Q: What is the target?

A: It is a flagellar FlbD family protein from Bradyrhizobium, possibly just one domain of it. The binder is a helical minibinder of 71 residues.

Target sequence: MIRRRAFITALGIAAMWPLAARAQDPALARLGAIKLTEPRGKPVYINIALLTFVKPDAHIAGASVELGLTSGRVQAVQENIEEIIRLVRASHRGELTWIKLTEPNGKSIYINVSQVTAVRSDSQIPGANAELGFASGKLQGVRETSDEVMQLVATLAGQTGRLP

Q: And the site, for a binder that starts from this sequence: SEVIEKLKNIRDPKELKEKAKELKKRKGLSKDDKFIIENYLGYVKLMEDGSYARAKDSKQQIDWYIEQIEN

Here is the predicted structure of the unmutated complex.
């Protein structure tokens, strides 16, 4: 609640300003950012292009979802996975780069394919049939095979119209 | 806080579990102490389940929250 109002007008171009709690600030959406809620209730602003994955099974009290960041860090948030995926898909930066895969535990995981550096067919992770790598060195096992992952990537590419 | 200091110095998950359960029973715990206690119990559950990669992520997040609380 203690925000310096002096910056608001000077930063009218800014993607940083919180608005009504009900809806996302349109300026944030144009910059590819979304406003989410930390486990303890404080706002966190996430650049969608820097997300690697979204998982529905957070292990931090008060959180429902875990977000992977390109740094390798994980950010827990209160919003449920459906809300987050809706926000990601509504963003100019997150549209059509995401596929839905299956964690070794059987739960859905959403992967930002633009951040995947490798898909390997061999994994040491129990229950995984493929392993996704990210630039940070973080690895994610999935139940899908590497061929199935690449088929989903190909299907996504056909839907974007961005491929010639 | 005393609660956080006691928990963050325990390396053995079994000892951490027992200490976290003990501290959880105290009266007058702050919101911050309750939050950290619950998160360490979650971390221990991941360790018990063999979910070591996720346990590492959990521990990293807990360390970050402790830093925020102490600053």
């Amino acid at each position: 609640m203690i925000r310096r109002r002096a910056f608001i007008t000077a930063l009218g171009i800014a993607a940083m300003w919180p608005l009504a709690a009900r809806a996302q600030d349109p300026a944030l959406a144009r910059l590819g950012a979304i406003k989410l809620t930390e486990p303890r209730g404080k706002p966190v602003y996430i650049n969608i292009a820097l997300l690697t994955f979204v998982k529905p099974d957070a292990h931090i009290a008060g959180a429902s979802v875990e977000l992977g960041l390109t740094s390798g860090r994980v950010q827990a948030v209160q919003e449920n996975i459906e809300e987050i995926i809706r926000l990601v898909r509504a963003s100019h930066r997150g549209e059509l780069t995401w596929i839905k895969l299956t964690e070794p535990n059987g739960k859905s995981i959403y992967i930002n394919v633009s951040q995947v550096t490798a898909v390997r067919s061999d994994s040491q992770i129990p229950g995984a049939n493929a392993e996704l790598g990210f630039a940070s060195g973080k690895l994610q096992g999935v139940r899908e095979t590497s061929d199935e992952v690449m088929q989903l990537v190909a299907t996504l590419a056909g839907q974007t119209g961005r491929l010639p | 806080s005393e609660v956080i200091e006691k928990l963050k110095n325990i390396r053995d998950p079994k000892e951490l579990k027992e200490k976290a359960k003990e501290l959880k029973k105290r009266k007058g715990l702050s919101k911050d102490d309750k939050f950290i206690i619950e998160n360490y119990l979650g971390y221990v559950k991941l360790m018990e389940d063999g979910s070591y990669a996720r346990a590492k992520d959990s521990k990293q997040q807990i360390d970050w929250y402790i830093e925020q609380i102490e600053n």

A: The binder's third and fourth helices face target loops carrying Pro39, Arg40, His59, Ile60 and Ala61, and strands carrying Lys55, Glu66, Arg73, Val74 and Lys138. All structures and binding effects here come from computation, not from laboratory measurement.

Q: What happens when the binder's tyrosine 65 goes to lysine?

A: Predicted binding is greatly reduced. Tyr65 rests against the target's Pro39 and Ile60, whereas the lysine variant has no reliable placement on the target. A flexible, charged chain is probably a poor replacement for a broad ring on these nonpolar residues.

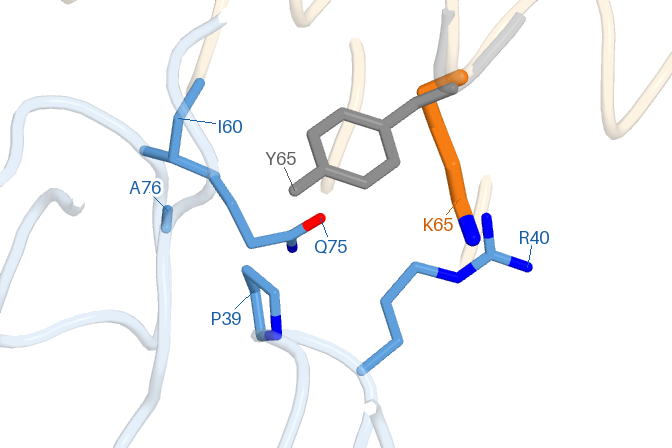
Tyrosine 65 to lysine, overlaid on the parent pose near target Pro39 and Ile60, with the old side chain gray, the new one orange and target residues blue. Dashes in these pictures mark polar contacts in a single prediction; the text counts only contacts that most of the models share.

Q: What about glutamine 61 to glutamate together with isoleucine 62 to lysine?

A: The pair sharply reduces predicted binding, leaving the pose uncertain. In the parent sequence, Gln61 packs against the target's Ile60 and Val74, while Ile62 only grazes Ile60. Both substitutions bring charge near nonpolar surface, but this variant cannot separate their effects.

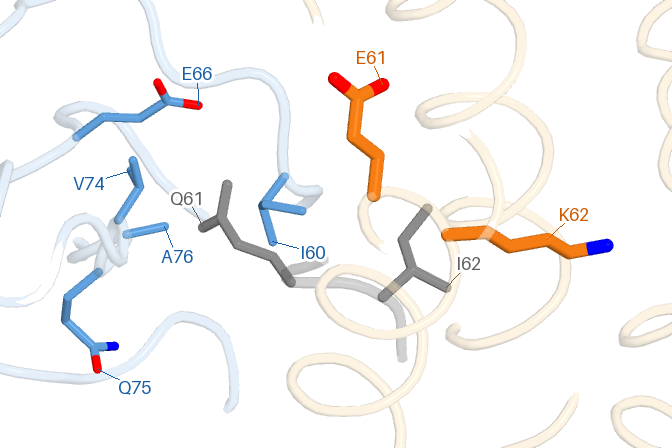
Glutamine 61 to glutamate and isoleucine 62 to lysine, overlaid on the parent pose near target Ile60 and Val74.

Q: And the binder's glutamate 38 to asparagine?

A: Predicted binding is much reduced, with no dependable pose. Glu38 hardly meets the target, only brushing its Ala61, so the contacts do not explain the loss.

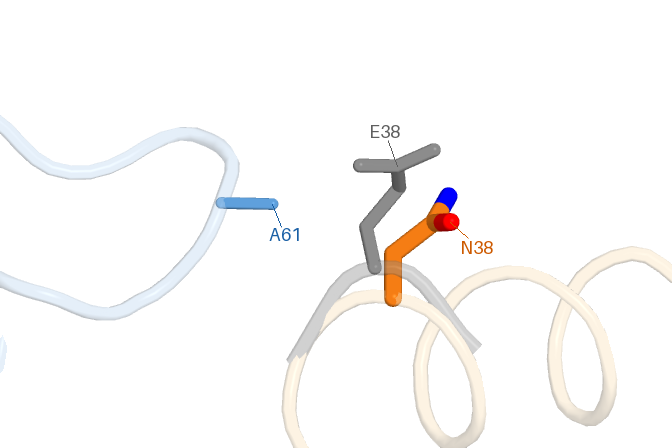
Glutamate 38 to asparagine, beside target Ala61.

Q: How does leucine 46 to histidine fare?

A: It brings a large reduction in predicted binding. Leu46 lies against the target's His59, and with histidine the binder has no clear placement. That contact may need a nonpolar, pliable side chain more than a polar ring.

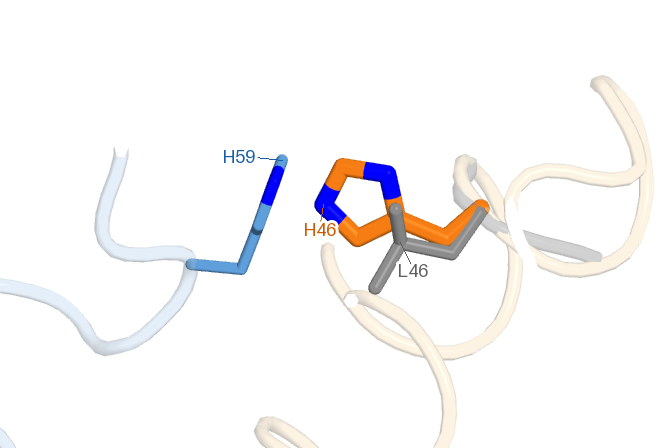
Leucine 46 to histidine, overlaid on the parent pose beside target His59.

Q: What does the binder's aspartate 57 to asparagine do?

A: Predicted binding is strongly reduced. The aspartate packs against the target's Val74 and forms a salt bridge with its Lys138, while the variant yields no trustworthy complex. Asparagine has nearly the same shape but is neutral, which suggests that the charge matters.

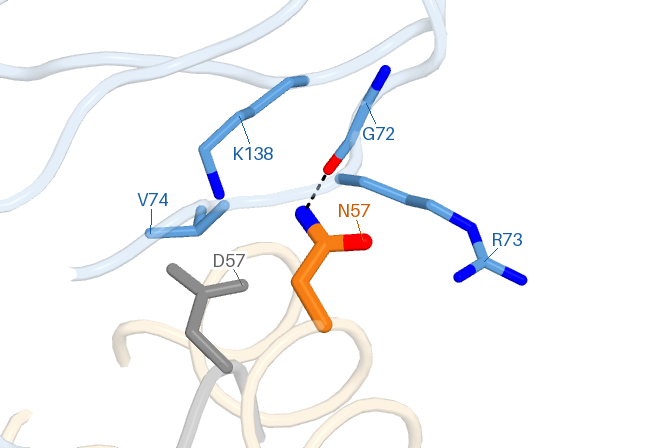
Aspartate 57 to asparagine, near target Val74 and Lys138.

Q: And aspartate 57 to tyrosine?

A: Here too, predicted binding is greatly reduced and the pose is unresolved. A ring could in principle cover more of the target's Val74, but it cannot form the salt bridge to Lys138, the likely loss it shares with asparagine.

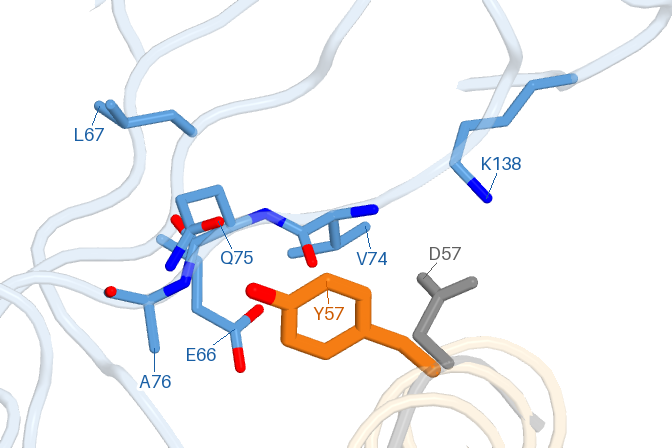
Aspartate 57 to tyrosine, overlaid on the parent pose near target Val74 and Lys138.

Q: What comes of phenylalanine 35 to leucine with isoleucine 62 to alanine?

A: Together they reduce predicted binding by a wide margin, and no convincing pose remains. Phe35 spans the target's Pro39, Arg40, Ile60 and Ala61, which a smaller leucine may cover less well. Ile62 has little target contact, but trimming it could disturb the binder's own packing, so either substitution may be responsible.

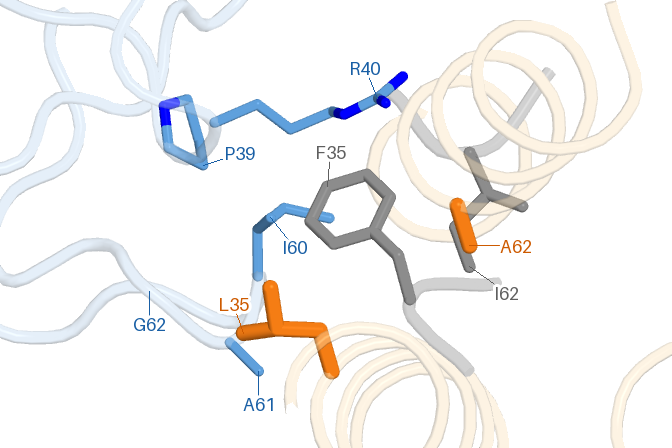
Phenylalanine 35 to leucine and isoleucine 62 to alanine, with target Pro39, Arg40, Ile60 and Ala61.

Q: And phenylalanine 35 to isoleucine with aspartate 57 to tryptophan?

A: Predicted binding is severely reduced, without a settled pose. The variant gives up both the ring across the target's two loops and the charge paired with its Lys138. Since other substitutions of the binder's Asp57 do comparable harm alone, this says little about isoleucine.

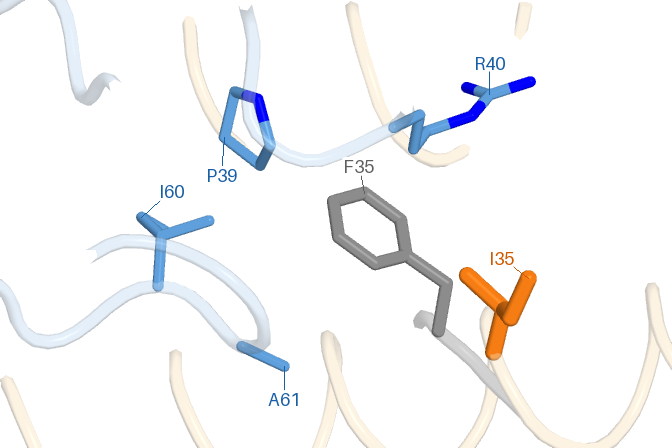
Phenylalanine 35 to isoleucine, overlaid on the parent pose near target Pro39, Arg40, Ile60 and Ala61.

Q: What does glutamine 61 to glutamate do by itself?

A: It greatly reduces predicted binding even with the binder's Ile62 intact, and the placement is again unreliable. Glutamate keeps glutamine's shape, so the likely cost is a charge held against the target's Ile60 and Val74, perhaps worsened by its nearby Glu66.

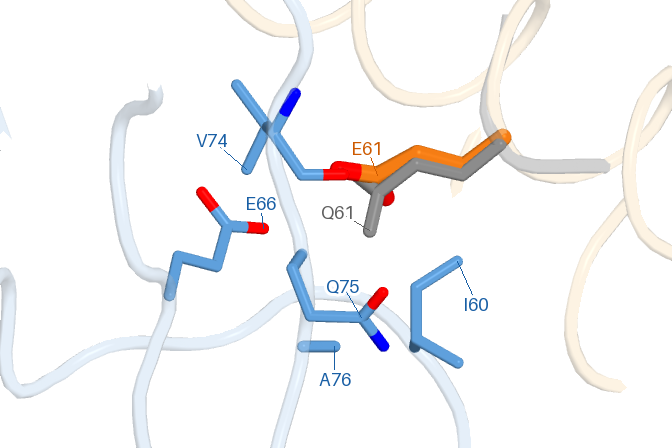
Glutamine 61 to glutamate, overlaid on the parent pose near target Ile60, Glu66 and Val74.

Q: How about arginine 54 to lysine with isoleucine 69 to valine?

A: Predicted binding is much reduced, and the complex is poorly defined. Arg54 forms a salt bridge with the target's Glu66 and a hydrogen bond to the backbone of the target's Asp57, despite the like charge of Lys55 nearby. Ile69 rests on the target's Arg40. Lysine offers fewer hydrogen bonds and valine less reach, and either could matter.

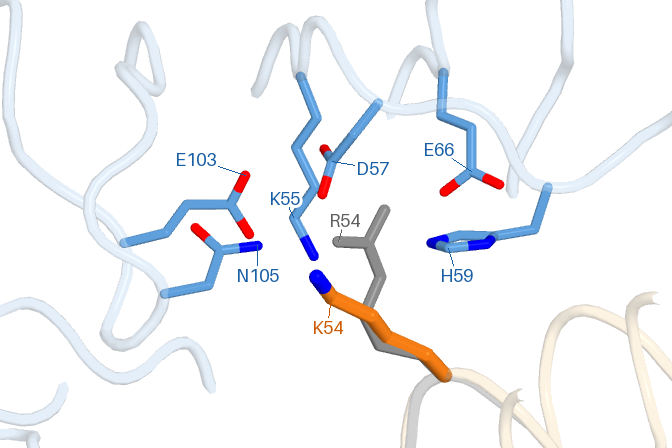
Arginine 54 to lysine, overlaid on the parent pose near target Lys55, Asp57 and Glu66.

Q: And glutamine 61 to lysine?

A: A steep reduction in predicted binding follows, with no credible pose. Both signs of charge now do badly where Gln61 meets the target's Ile60 and Val74, suggesting that this spot disfavors charge in general.

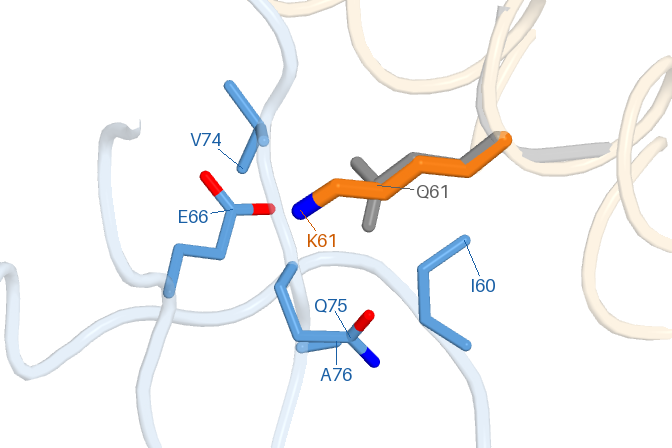
Glutamine 61 to lysine, overlaid on the parent pose near target Ile60, Glu66 and Val74.

Q: What about serine 58 to threonine?

A: Predicted binding is improved, and this variant becomes the parent sequence. Like serine, threonine only skims the target's His59 and Ile60, but the binder's Arg54 now packs against the target's Lys55. The extra methyl group may subtly adjust how the helix sits, though the contacts leave the cause open.

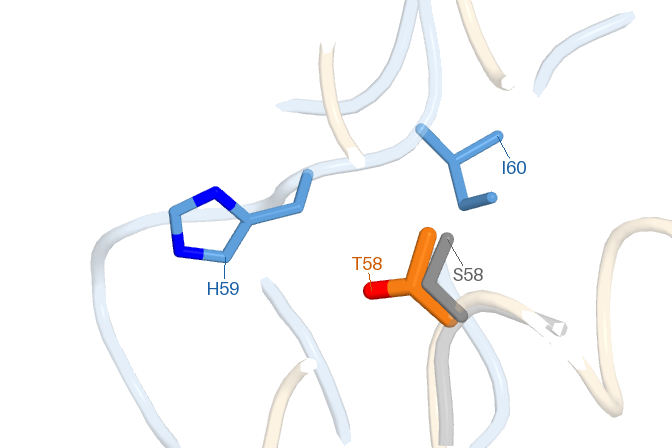
Serine 58 to threonine, beside target His59 and Ile60.

Q: With Thr58 in place, what does aspartate 57 to serine do?

A: It reduces predicted binding heavily, and the binder has no secure placement. Serine cannot reproduce the salt bridge to the target's Lys138 and offers less surface to Val74. With small, similar and large neutral replacements all faring badly, lost charge is the simplest explanation.

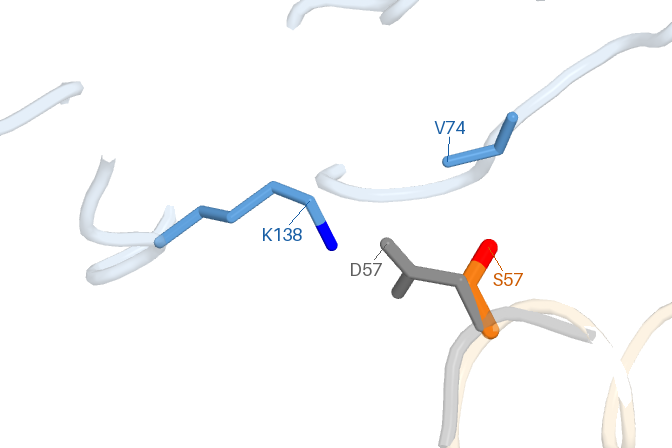
Aspartate 57 to serine, overlaid on the parent pose near target Val74 and Lys138.

Q: And glutamine 68 to glutamate?

A: This improves predicted binding, so Glu68 joins Thr58 in the parent sequence. Glutamine scarcely reaches the target's Arg40, whereas glutamate forms a salt bridge with it. That attraction apparently outweighs any repulsion from the target's nearby Glu38.

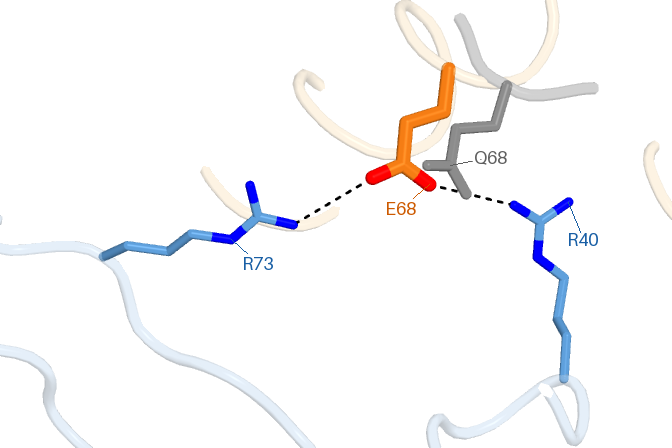
Glutamine 68 to glutamate, with target Arg40 and Arg73.

Q: What follows from glutamine 61 to aspartate with tryptophan 64 to phenylalanine?

A: Predicted binding is greatly reduced and the pose becomes doubtful. Aspartate puts a charge where Gln61 meets the target's Ile60 and Val74, while phenylalanine shrinks the ring lying against its Arg73. The charge could be enough, but neither substitution is tested alone.

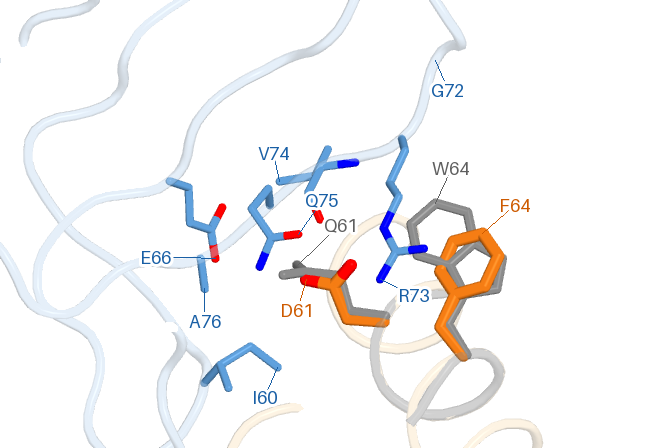
Glutamine 61 to aspartate and tryptophan 64 to phenylalanine, overlaid on the parent pose near target Ile60, Arg73 and Val74.

Q: And the binder's asparagine 39 to aspartate?

A: The reduction in predicted binding is large. Aspartate keeps asparagine's packing against the target's Ile60 and its hydrogen bond to the Ala61 backbone, and even adds a salt bridge with Arg40. However, the binder's Phe35 loses contact with the target's Pro39 and Ile60. The new ion pair seems to come at the price of more valuable nonpolar packing.

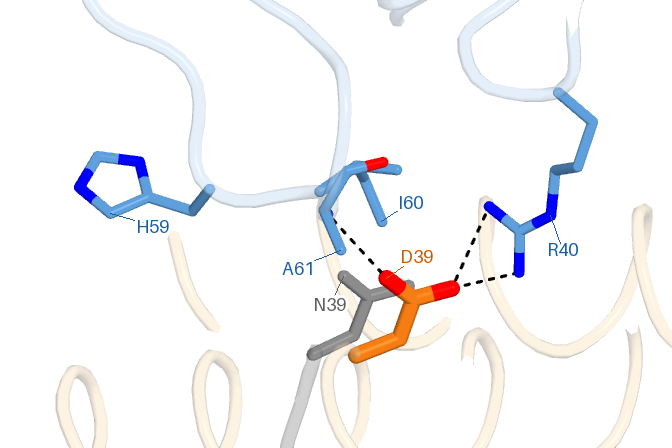
Asparagine 39 to aspartate, with target Arg40, Ile60 and Ala61.

Q: What about phenylalanine 35 to tryptophan with glutamine 61 to arginine?

A: Predicted binding is sharply reduced, with no well-supported pose. Tryptophan may crowd the target loops that Phe35 covers, and arginine brings charge to the target's Ile60 and Val74. Their separate costs are unknown.

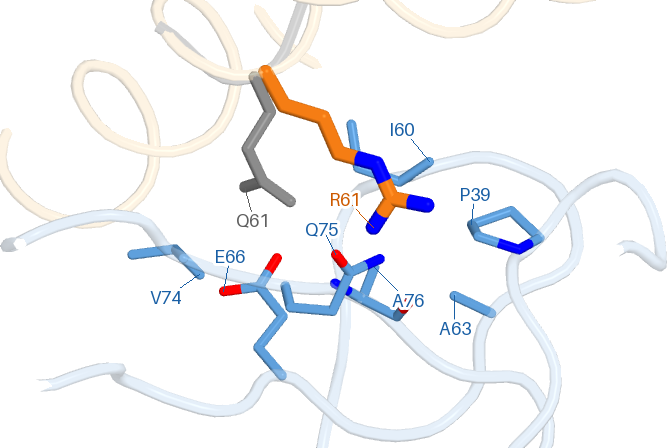
Glutamine 61 to arginine, overlaid on the parent pose near target Ile60, Glu66 and Val74.

Q: And glutamine 61 to isoleucine?

A: Predicted binding is reduced, though less drastically. The binder shifts, so that Ile61 meets the target's Leu31, Ala33 and Asn47 instead of Ile60 and Val74. The binder's Phe35 and Tyr65 also lose Ile60. Being nonpolar is apparently not enough, and a chain branched close to the backbone may fit the original spot poorly.

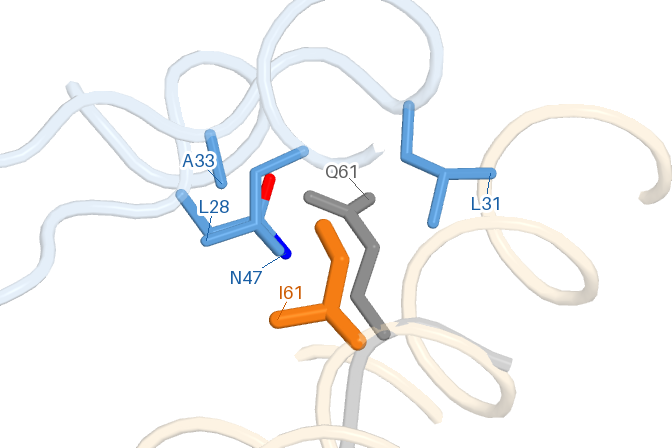
Glutamine 61 to isoleucine, with the old binder overlaid on the new pose near target Leu31, Ala33 and Asn47.

Q: How does asparagine 39 to serine with glutamine 61 to methionine fare?

A: Predicted binding is improved, and both substitutions are kept. Ser39 preserves the contact with the target's Ile60 and the hydrogen bond to its Ala61 backbone. Met61 packs against Ile60 and Val74 as glutamine does, and the binder's Thr58 now rests on the target's His59. Methionine is neutral and flexible like glutamine but more hydrophobic, which plausibly suits this patch, although the gain cannot be assigned to either substitution alone.

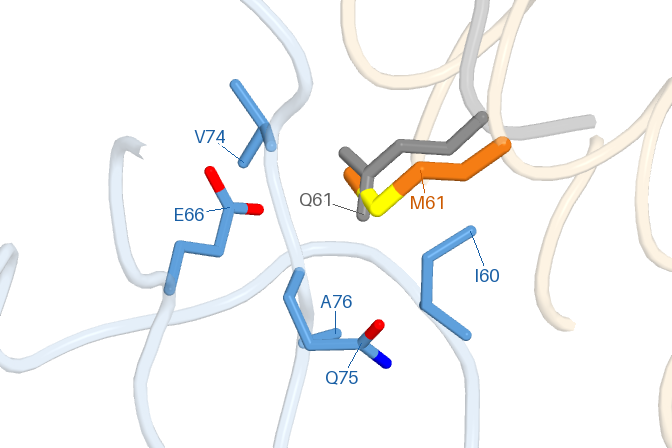
Glutamine 61 to methionine, near target Ile60 and Val74.

Q: Which design is best overall?

A: The one carrying serine 58 to threonine, glutamine 68 to glutamate, asparagine 39 to serine and glutamine 61 to methionine. Its predicted binding is greatly improved over the start, and its interface is modelled with confidence.

Final sequence: SEVIEKLKNIRDPKELKEKAKELKKRKGLSKDDKFIIESYLGYVKLMEDGSYARAKDTKQMIDWYIEEIEN

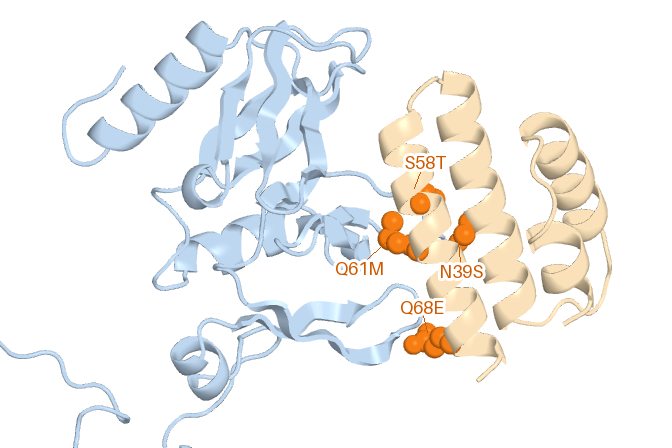
The final complex, with the target pale blue, the binder pale orange and side chains that differ from the start as orange spheres.

Q: What does this target want from a binder?

A: The predictions favor close packing around the target's Pro39, Ile60 and Val74. On the binder, that means aromatic Tyr65 and Phe35, and a neutral, flexible chain such as methionine at 61. A neutral hydrogen-bonding residue at 39 holds the target's Ala61 backbone, while Leu46 and Thr58 cover its His59. The binder's Trp64 and Ile69 rest on the target's Arg73 and Arg40, though they, like Phe35 and Arg54, are never changed alone.

Around this patch, the predictions favor matched charges. The binder's Asp57 pairs with the target's Lys138, Asp32 with Arg40, and Glu68 with Arg40 and Lys42. Its Arg54 reaches the target's Asp57, Glu66 and Glu103.

They disfavor charge or isoleucine at binder position 61, lysine at 65, histidine at 46, a neutral residue at 57 and, for unclear reasons, asparagine at 38. Aspartate at 39 is also one to avoid, since an added salt bridge appears not to repay lost packing at the center.